The target is the LigA subunit of the aromatic-ring opening dioxygenase LigAB, from Microbacteriaceae.

Target sequence: MYSLHKLLWEIRKDPELAKRFRADPSVVLNEYGLEGDAREAMLTLDFKKLHEIGANPYLIYFCALQLQVGRESYYEQIREGKN

Starting minibinder: MSVEELAERLARRFMRSKRSFSEKVEIAKRIVRSEPGLSEKVSDDIAFGLDELLESEDPEEDLLDIVYIGFYSYRDLGPKLYRIVERIEEAIDQ

A model of the two together, with the target as the first chain:
């Protein structure tokens, strides 16, 4: 949980990290030591799964905006997603 | 009243209030944390969202999202959200 929140926070605050993540998410995820469900959810931008894992949905949202996910696309996920 | 109407009303009143922006954010956080039956995790999550307003380029629009994220992310927040918003509006109108 700490590593996931740290990554989300730093993407939110650092446009250069966000750009790196968009270009090569696997490298960034390795640097943060993310594995398992959290890694898979970040690779696929599965915001509902990140919330189910326990991440703060407000942090997820602001990170998603920094990654250039549209507001409508985000809300479609959290309303219609897998649960 | 729809959650969209609730969010728009809060955002309008929040931005029109003459209180300092940081004071309004602190008032809102206190009200969220005092809501009966709200878990510490949920209240802390919302308080984080409110804190992001302090650095926001468009805080009026972000306020809408703070309400929407609360409404859609937490199953039990619905009725409490309306009360929380009303309490925030009353507290910042002075």

All structures and binding effects here are computed, not measured, and may be mistaken.

## Mutant 1

The binder takes D45E, I66F, Y68K and S73T. On the target, the original aspartate lies against N56, P57 and Y58, the isoleucine against Y58, the tyrosine against Y75 and the serine against P57.

Computed binding goes up, and this mutant becomes the parent, the design that receives further replacements until something outdoes it. Binder E45 hydrogen-bonds to target H51, which the threonine also touches, while the phenylalanine and lysine keep their predecessors' partners. Reaching H51 may help, although no single replacement can take the credit.

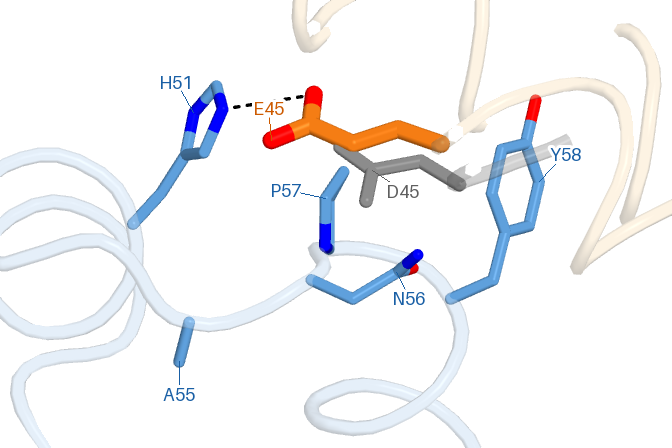
D45E beside target H51, N56 and P57, with the old side chain gray, the new one orange and target residues blue. The close-ups each come from a single predicted structure, whose polar contacts are dashed; the text counts only contacts that most of the models share.

## Mutant 2

E45Y, F48A and Y74F come together. The parent's glutamate meets target H51, N56 and P57, its phenylalanine covers W9, N56, Y58 and L59, and its tyrosine touches H51.

The mutant is predicted to bind worse. Binder Y45 reaches target H5, G54 and A55, and binder F74 moves to P57, but the alanine only grazes N56. The lost aromatic packing probably outweighs these gains.

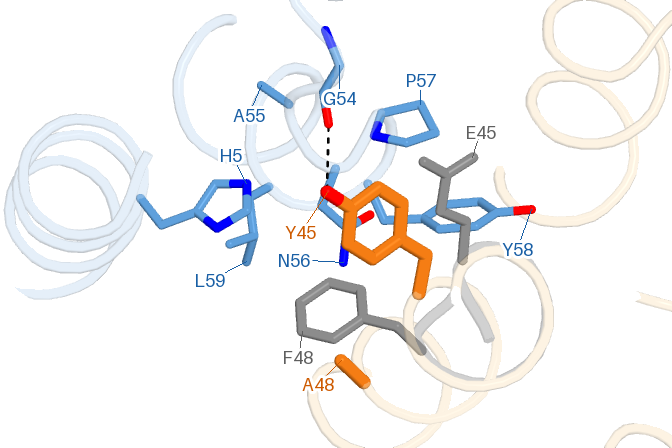
E45Y and F48A with target H5 and the stretch from G54 to L59.

## Mutant 3

The replacements are E45P, E55R, E61K and R75Y. The three glutamates respectively hydrogen-bond to target H51, pair with K13 and brush R71; the arginine bonds to the target backbone at I78 and R79.

The predicted effect is strongly negative. The hydrogen bonds and salt bridge disappear, and binder K61 sits against target R71. Proline likely disturbs helix 3, and two charge reversals seem ill suited to basic neighbours.

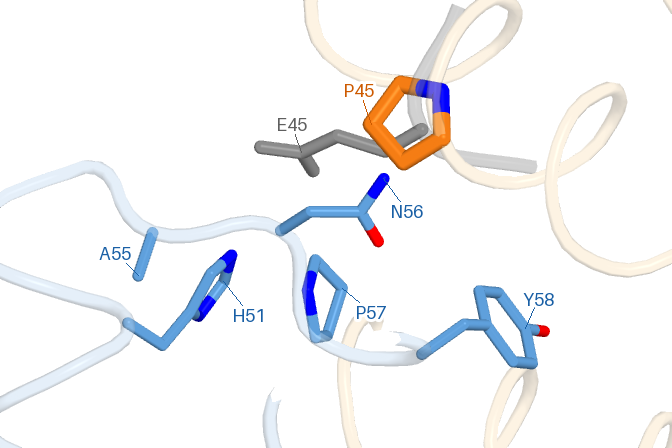
E45P near target H51, N56, P57 and Y58.

## Mutant 4

K68S, I69H and R75Y alter a lysine resting on target Y75, an isoleucine against target Y58 and Y61, and the arginine at the target's I78 and R79 backbone.

Computed binding falls sharply. The binder cannot be placed reliably, so its new contacts are unknown. A polar histidine may be a poor substitute for isoleucine between two aromatic rings.

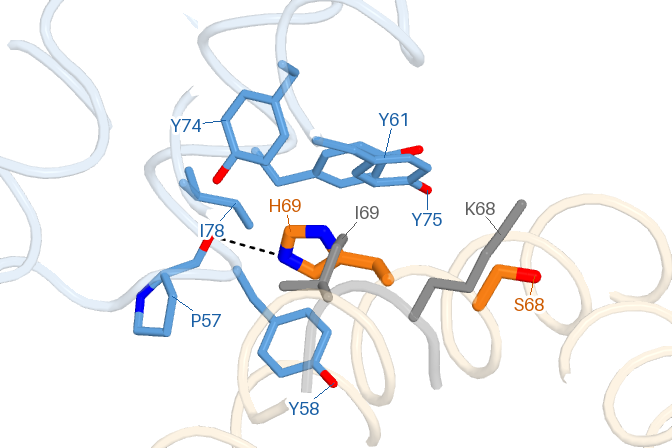
I69H and K68S with target Y58, Y61, Y74 and Y75.

## Mutant 5

Here the binder carries E45L, D65E, F66S and Y74N. In the parent, E45 and Y74 both meet target H51, F66 lies against target Y58, and D65 makes polar contacts with target Y61, R71 and Y75.

The set is predicted to weaken binding greatly, and no dependable arrangement of the complex emerges. Removing two aromatic side chains could contribute, but there are no contacts to check this against.

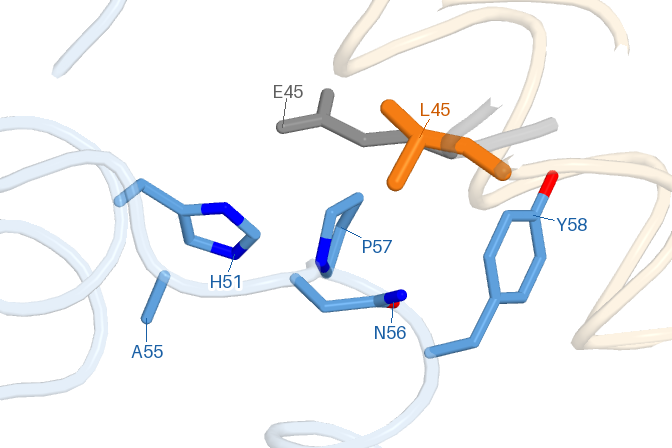
E45L alongside target H51, N56 and P57.

## Mutant 6

I46P, I69L and Y72M replace an isoleucine that skims target Y58, another that contacts Y58 and Y61, and a tyrosine lying across target Y75, I78 and R79.

The modelled interface deteriorates badly. The leucine and methionine retain the old partners, so their contacts explain little. Proline in helix 3 is a plausible cause, since nearby binder E45 loses its hydrogen bond to target H51.

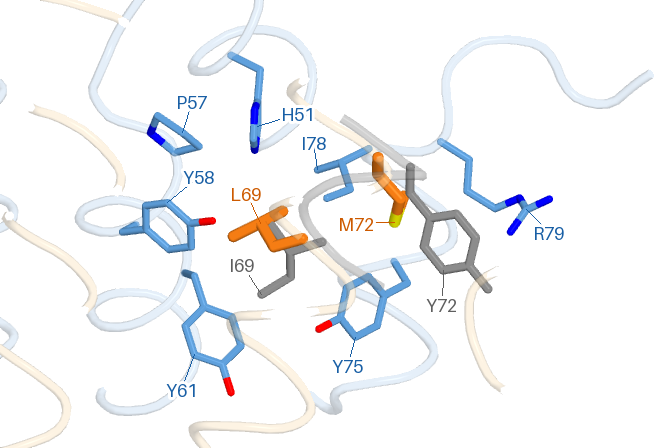
I69L and Y72M among target Y58, Y61, Y75, I78 and R79.

## Mutant 7

This mutant combines F48M, Y74F and R75H. Beforehand, the phenylalanine spans target W9, N56, Y58 and L59, the tyrosine meets H51, and the arginine reaches I78 and R79.

Computed binding goes down. Binder F74 adds target P57, but the methionine keeps only N56 and the histidine finds no lasting partner. A flexible chain seems unable to cover the surface that the ring does.

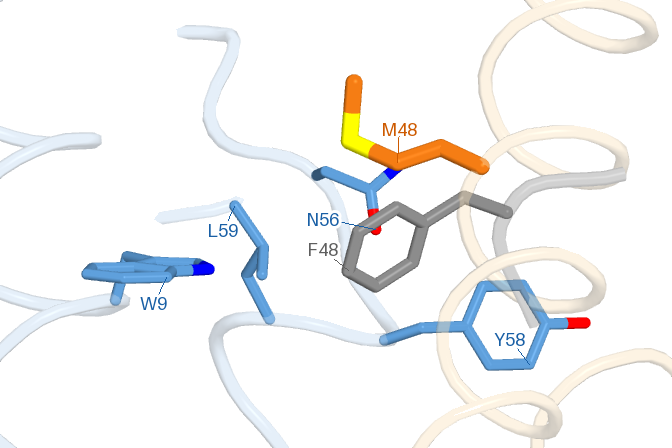
F48M facing target W9, N56, Y58 and L59.

## Mutant 8

The binder receives S22D, G49A and D65A. The serine has no regular target partner, and the glycine just grazes target Y58. The aspartate hydrogen-bonds to target Y61 and Y75 and forms a salt bridge with R71.

This mutant is predicted to bind far better and becomes the parent. Binder A49 rests against target Y58, binder A65 fits against target Y61 and Y75 with a backbone hydrogen bond to the latter, and binder D22 stays out of contact. Elsewhere, binder K41 bonds to the backbone of target G54.

Alanine favours helices, and it may also spare the cost of stripping water from a carboxylate between two tyrosines. The individual contributions cannot be separated.

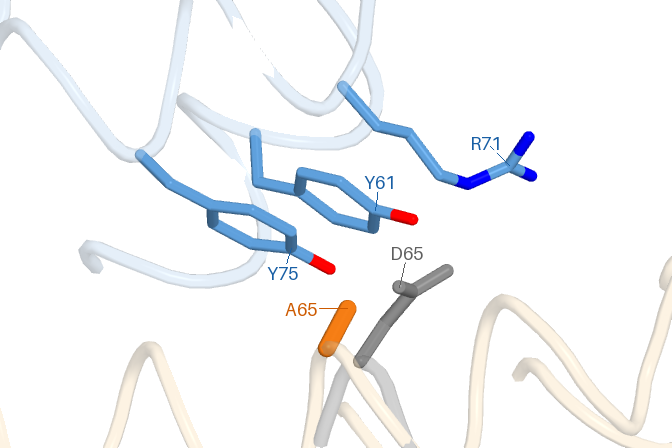
D65A with target Y61, R71 and Y75.

## Mutant 9

The new parent takes E52F, F66M, I69Y and F71Q. Its glutamate pairs with target R12 and K13, its F66 touches Y58, and its isoleucine nestles among target Y58, Y61, Y74 and I78. Binder F71 has no consistent contact.

The predicted effect is large and negative, and the binder shifts. Its F52 spreads over target W9, L59 and F62 but cannot form salt bridges, the methionine adds F62, and the tyrosine touches only Y61 and Y75. Lost charge pairing and crowding at binder position 69 may both matter.

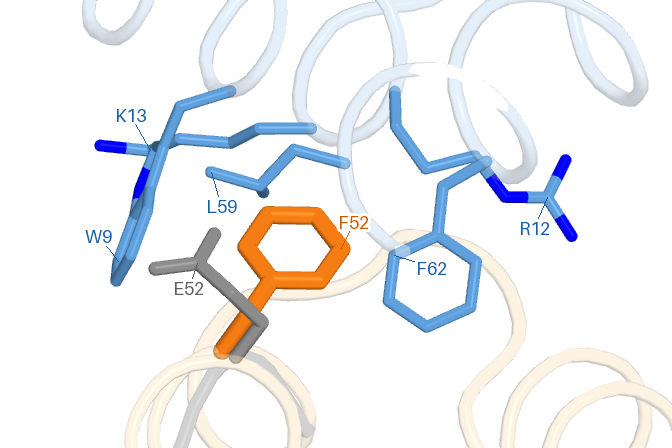
E52F near target W9, R12, K13 and F62, with the old binder laid onto the new pose.

## Mutant 10

E45R, A49I, E52D and E61Q change binder residues that respectively contact target N56 and P57; Y58; R12, K13 and F62; and R71.

The modelled interface deteriorates. The arginine trades target P57 for the G54 backbone, the isoleucine extends to Y61 and F62, and the glutamine stays on R71. The shorter aspartate loses target K13. Binder F66 also leaves target Y58, suggesting that the bulkier isoleucine competes for space.

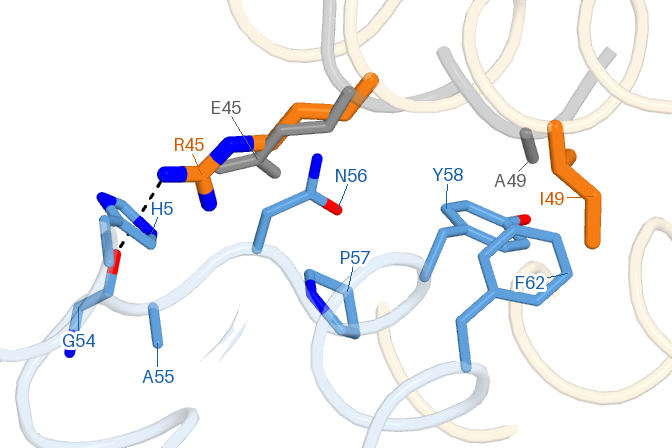
E45R and A49I beside target G54, N56, Y58 and F62.

## Mutant 11

With F66V, K68L and T73Y, the binder exchanges a phenylalanine on target Y58, a lysine on Y75 and a threonine on H51 and P57.

Computed binding drops steeply. The valine and leucine keep the old partners, and the tyrosine adds target Y74 and I78. However, binder K41 and A65 lose their hydrogen bonds to the target, so the large ring may be nudging the helices out of position.

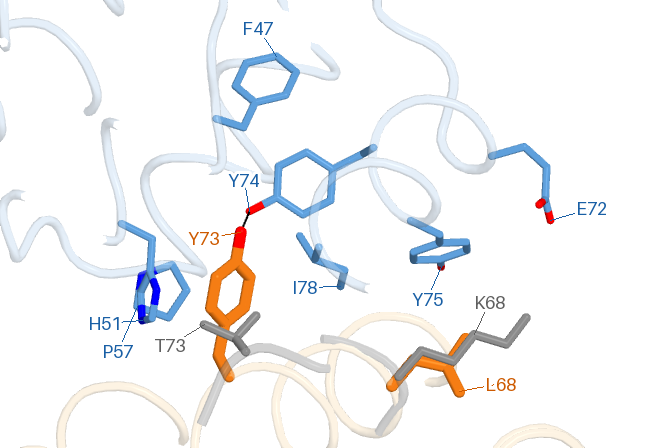
T73Y and K68L with target H51, P57, Y74, Y75 and I78.

## Mutant 12

Next come E45L, D62H and I69A. The glutamate lies along target N56 and P57, while the aspartate hydrogen-bonds to Y61 and pairs with R71. The isoleucine sits among target Y58, Y61, Y74 and I78.

The mutant is predicted to bind far worse, and its placement is too uncertain to read contacts from. It probably suffers from both a lost salt bridge and a gap in the hydrophobic packing.

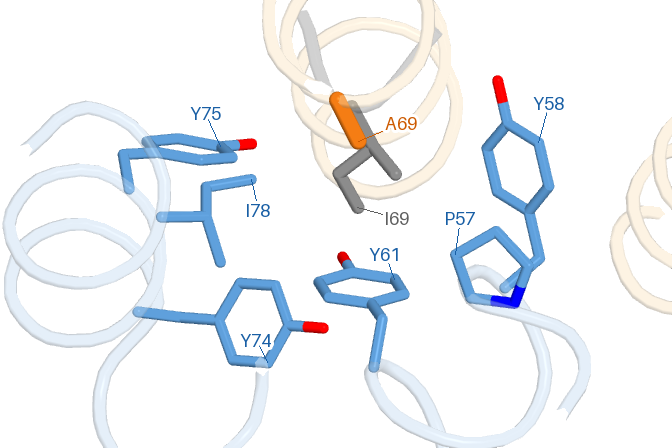
I69A among target Y58, Y61, Y74 and I78, with the mutant laid onto the parent's pose.

## Mutant 13

L64E, F66Y and Y74G affect a leucine that brushes target Y75, the phenylalanine on Y58 and a loop tyrosine against P57.

Together they are predicted to weaken binding. Neither the glutamate nor the glycine holds a contact. Binder Y66 adds target Y61 and F62 but loses its backbone hydrogen bond to Y58. That loss, along with reduced cover over target P57, could account for the decline.

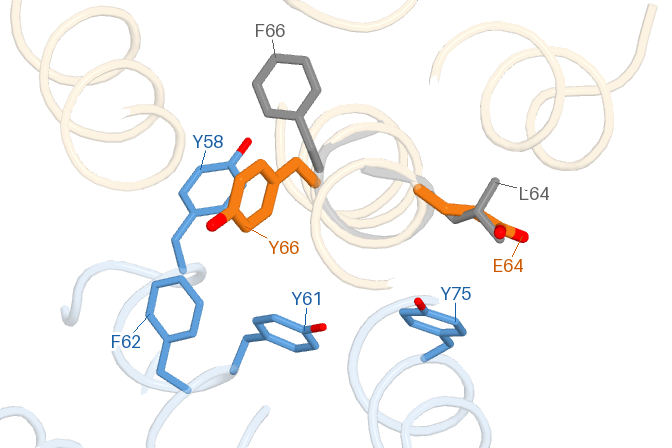
F66Y and L64E near target Y58, Y61, F62 and Y75.

## Mutant 14

A49G and A65D restore two starting residues, accompanied by F66L and A91E. The parent's A49 and F66 touch target Y58, its A65 meets Y61 and Y75, and its A91 has no stable partner.

Computed binding goes down by a wide margin. The aspartate recovers its polar contacts with target Y61, R71 and Y75, the glycine scarcely reaches Y58, and the leucine adds F62. Binder D62 loses its bond to target Y61. This fits the idea that the alanine pair is worth more than the recovered bonds, though the other replacements cloud the comparison.

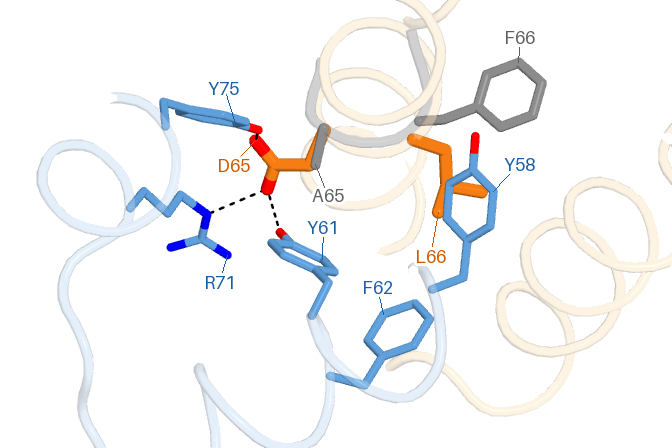
A65D and F66L with target Y58, Y61, F62, R71 and Y75.

## Mutant 15

The replacements are D58E, K68R and I69M. The aspartate only skims target R71, the lysine rests on Y75, and the isoleucine contacts target Y58, Y61, Y74 and I78.

The modelled interface deteriorates severely. Yet binder E58 and R68 form salt bridges with target R71 and E72 respectively, and the methionine adds P57. The contacts do not readily explain so large a loss; repulsion between the new arginine and target R79, or methionine's flexibility, might contribute.

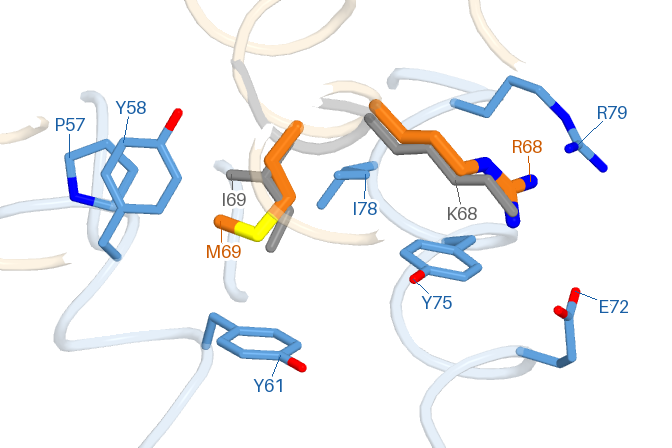
I69M and K68R amid target Y58, Y61, E72, Y75 and R79.

## Mutant 16

This binder carries E45D, E61L, F71I and Y72H. In the parent, E45 touches target N56 and P57, E61 touches target R71, and F71 is uninvolved. The tyrosine lies against target I78 and R79, hydrogen-bonding to the latter.

The predicted effect is negative. Packing partners are unchanged, and the aspartate gains a hydrogen bond to target N56 while the histidine lacks the one to R79. The smaller ring may be responsible, but the evidence is thin.

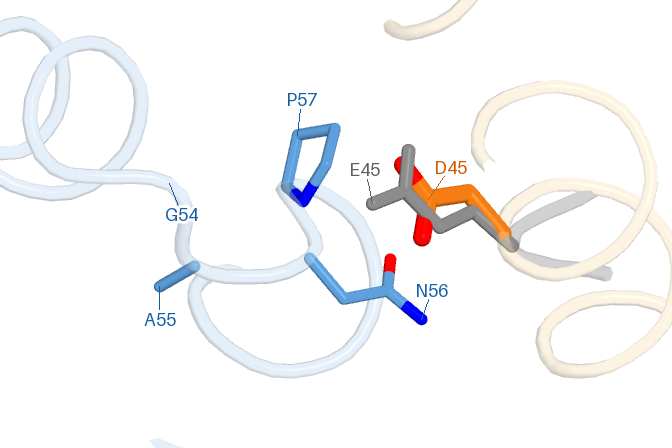
D45 replacing E45 (E45D) beside target G54, A55, N56 and P57.

## Mutant 17

K41F, F48L, A49G and R75K are made together. The lysine bonds to the backbone of target G54, the phenylalanine covers Y58, L59 and F62, and the alanine touches Y58. The arginine has no regular contact in this parent.

The mutant is predicted to bind much worse. Binder F41 and K75 find no partner, and the leucine and glycine make only glancing contacts. Helix 3 appears to lose much of its hold around target Y58.

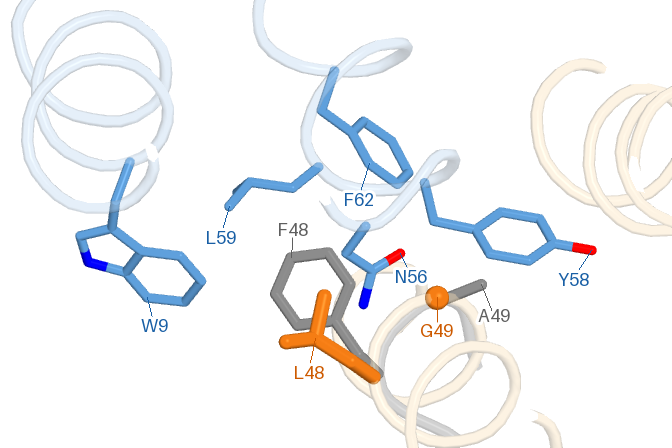
F48L and A49G facing target N56, Y58, L59 and F62.

## Mutant 18

The binder takes E45V, F48M, E61Q and F71Y. Its E45 starts against target N56 and P57, its F48 against Y58, L59 and F62, and its E61 against R71; its F71 makes no sustained contact.

These replacements are predicted to weaken binding considerably. The valine adds target Y58, and the glutamine and tyrosine change no partners, but the methionine retains only L59. As in mutant 7, losing the ring is a likely contributor.

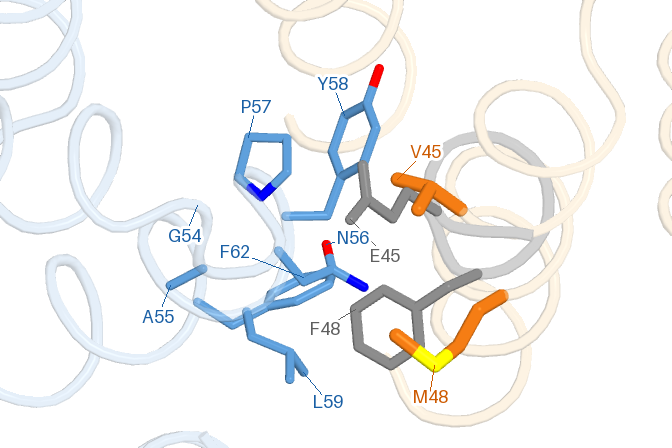
F48M and E45V with target N56, P57, Y58, L59 and F62.

## What the target wants

The best design is mutant 8, predicted to bind far better than the start, with a confidently modelled interface. It carries S22D, D45E, G49A, D65A, I66F, Y68K and S73T.

Final sequence: MSVEELAERLARRFMRSKRSFDEKVEIAKRIVRSEPGLSEKVSDEIAFALDELLESEDPEEDLLAFVKIGFYTYRDLGPKLYRIVERIEEAIDQ

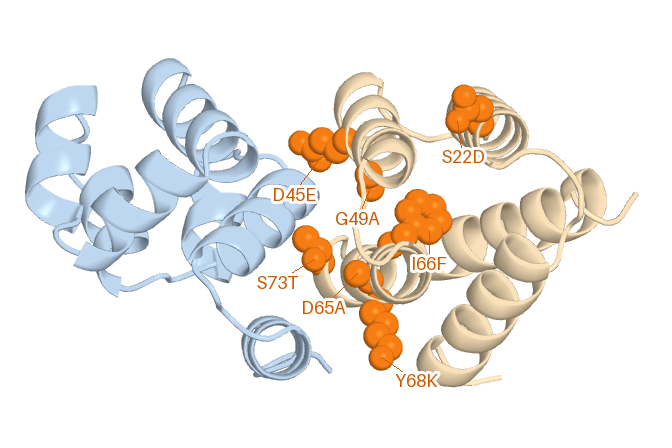
The whole final complex, with the target pale blue, the binder pale orange and side chains that differ from the start as orange spheres.

The predictions favor close, largely nonpolar packing of binder helices 3 and 4 around target Y58, Y61, F62 and Y75. On the binder, that means phenylalanine at 48, isoleucine at 69, alanines at 49 and 65, and aromatic rings at 66, 72 and 74. The backbone of binder F66 and G70 also hydrogen-bonds to target Y58.

Around this core, the favored design puts acids opposite the target's basic residues: binder E52 with target R12 and K13, binder E55 with K13, and binder D62 with R71. Binder K41, E45 and T73 cover the target's edge from H51 to P57.

The predictions argue against proline in helix 3, reversing interface charges, replacing binder F48 or I69, and adding bulk at binder positions 49 or 73. Extra contacts, even salt bridges, do not guarantee better computed binding. Because every mutant combines several replacements, each of these positional preferences remains an inference.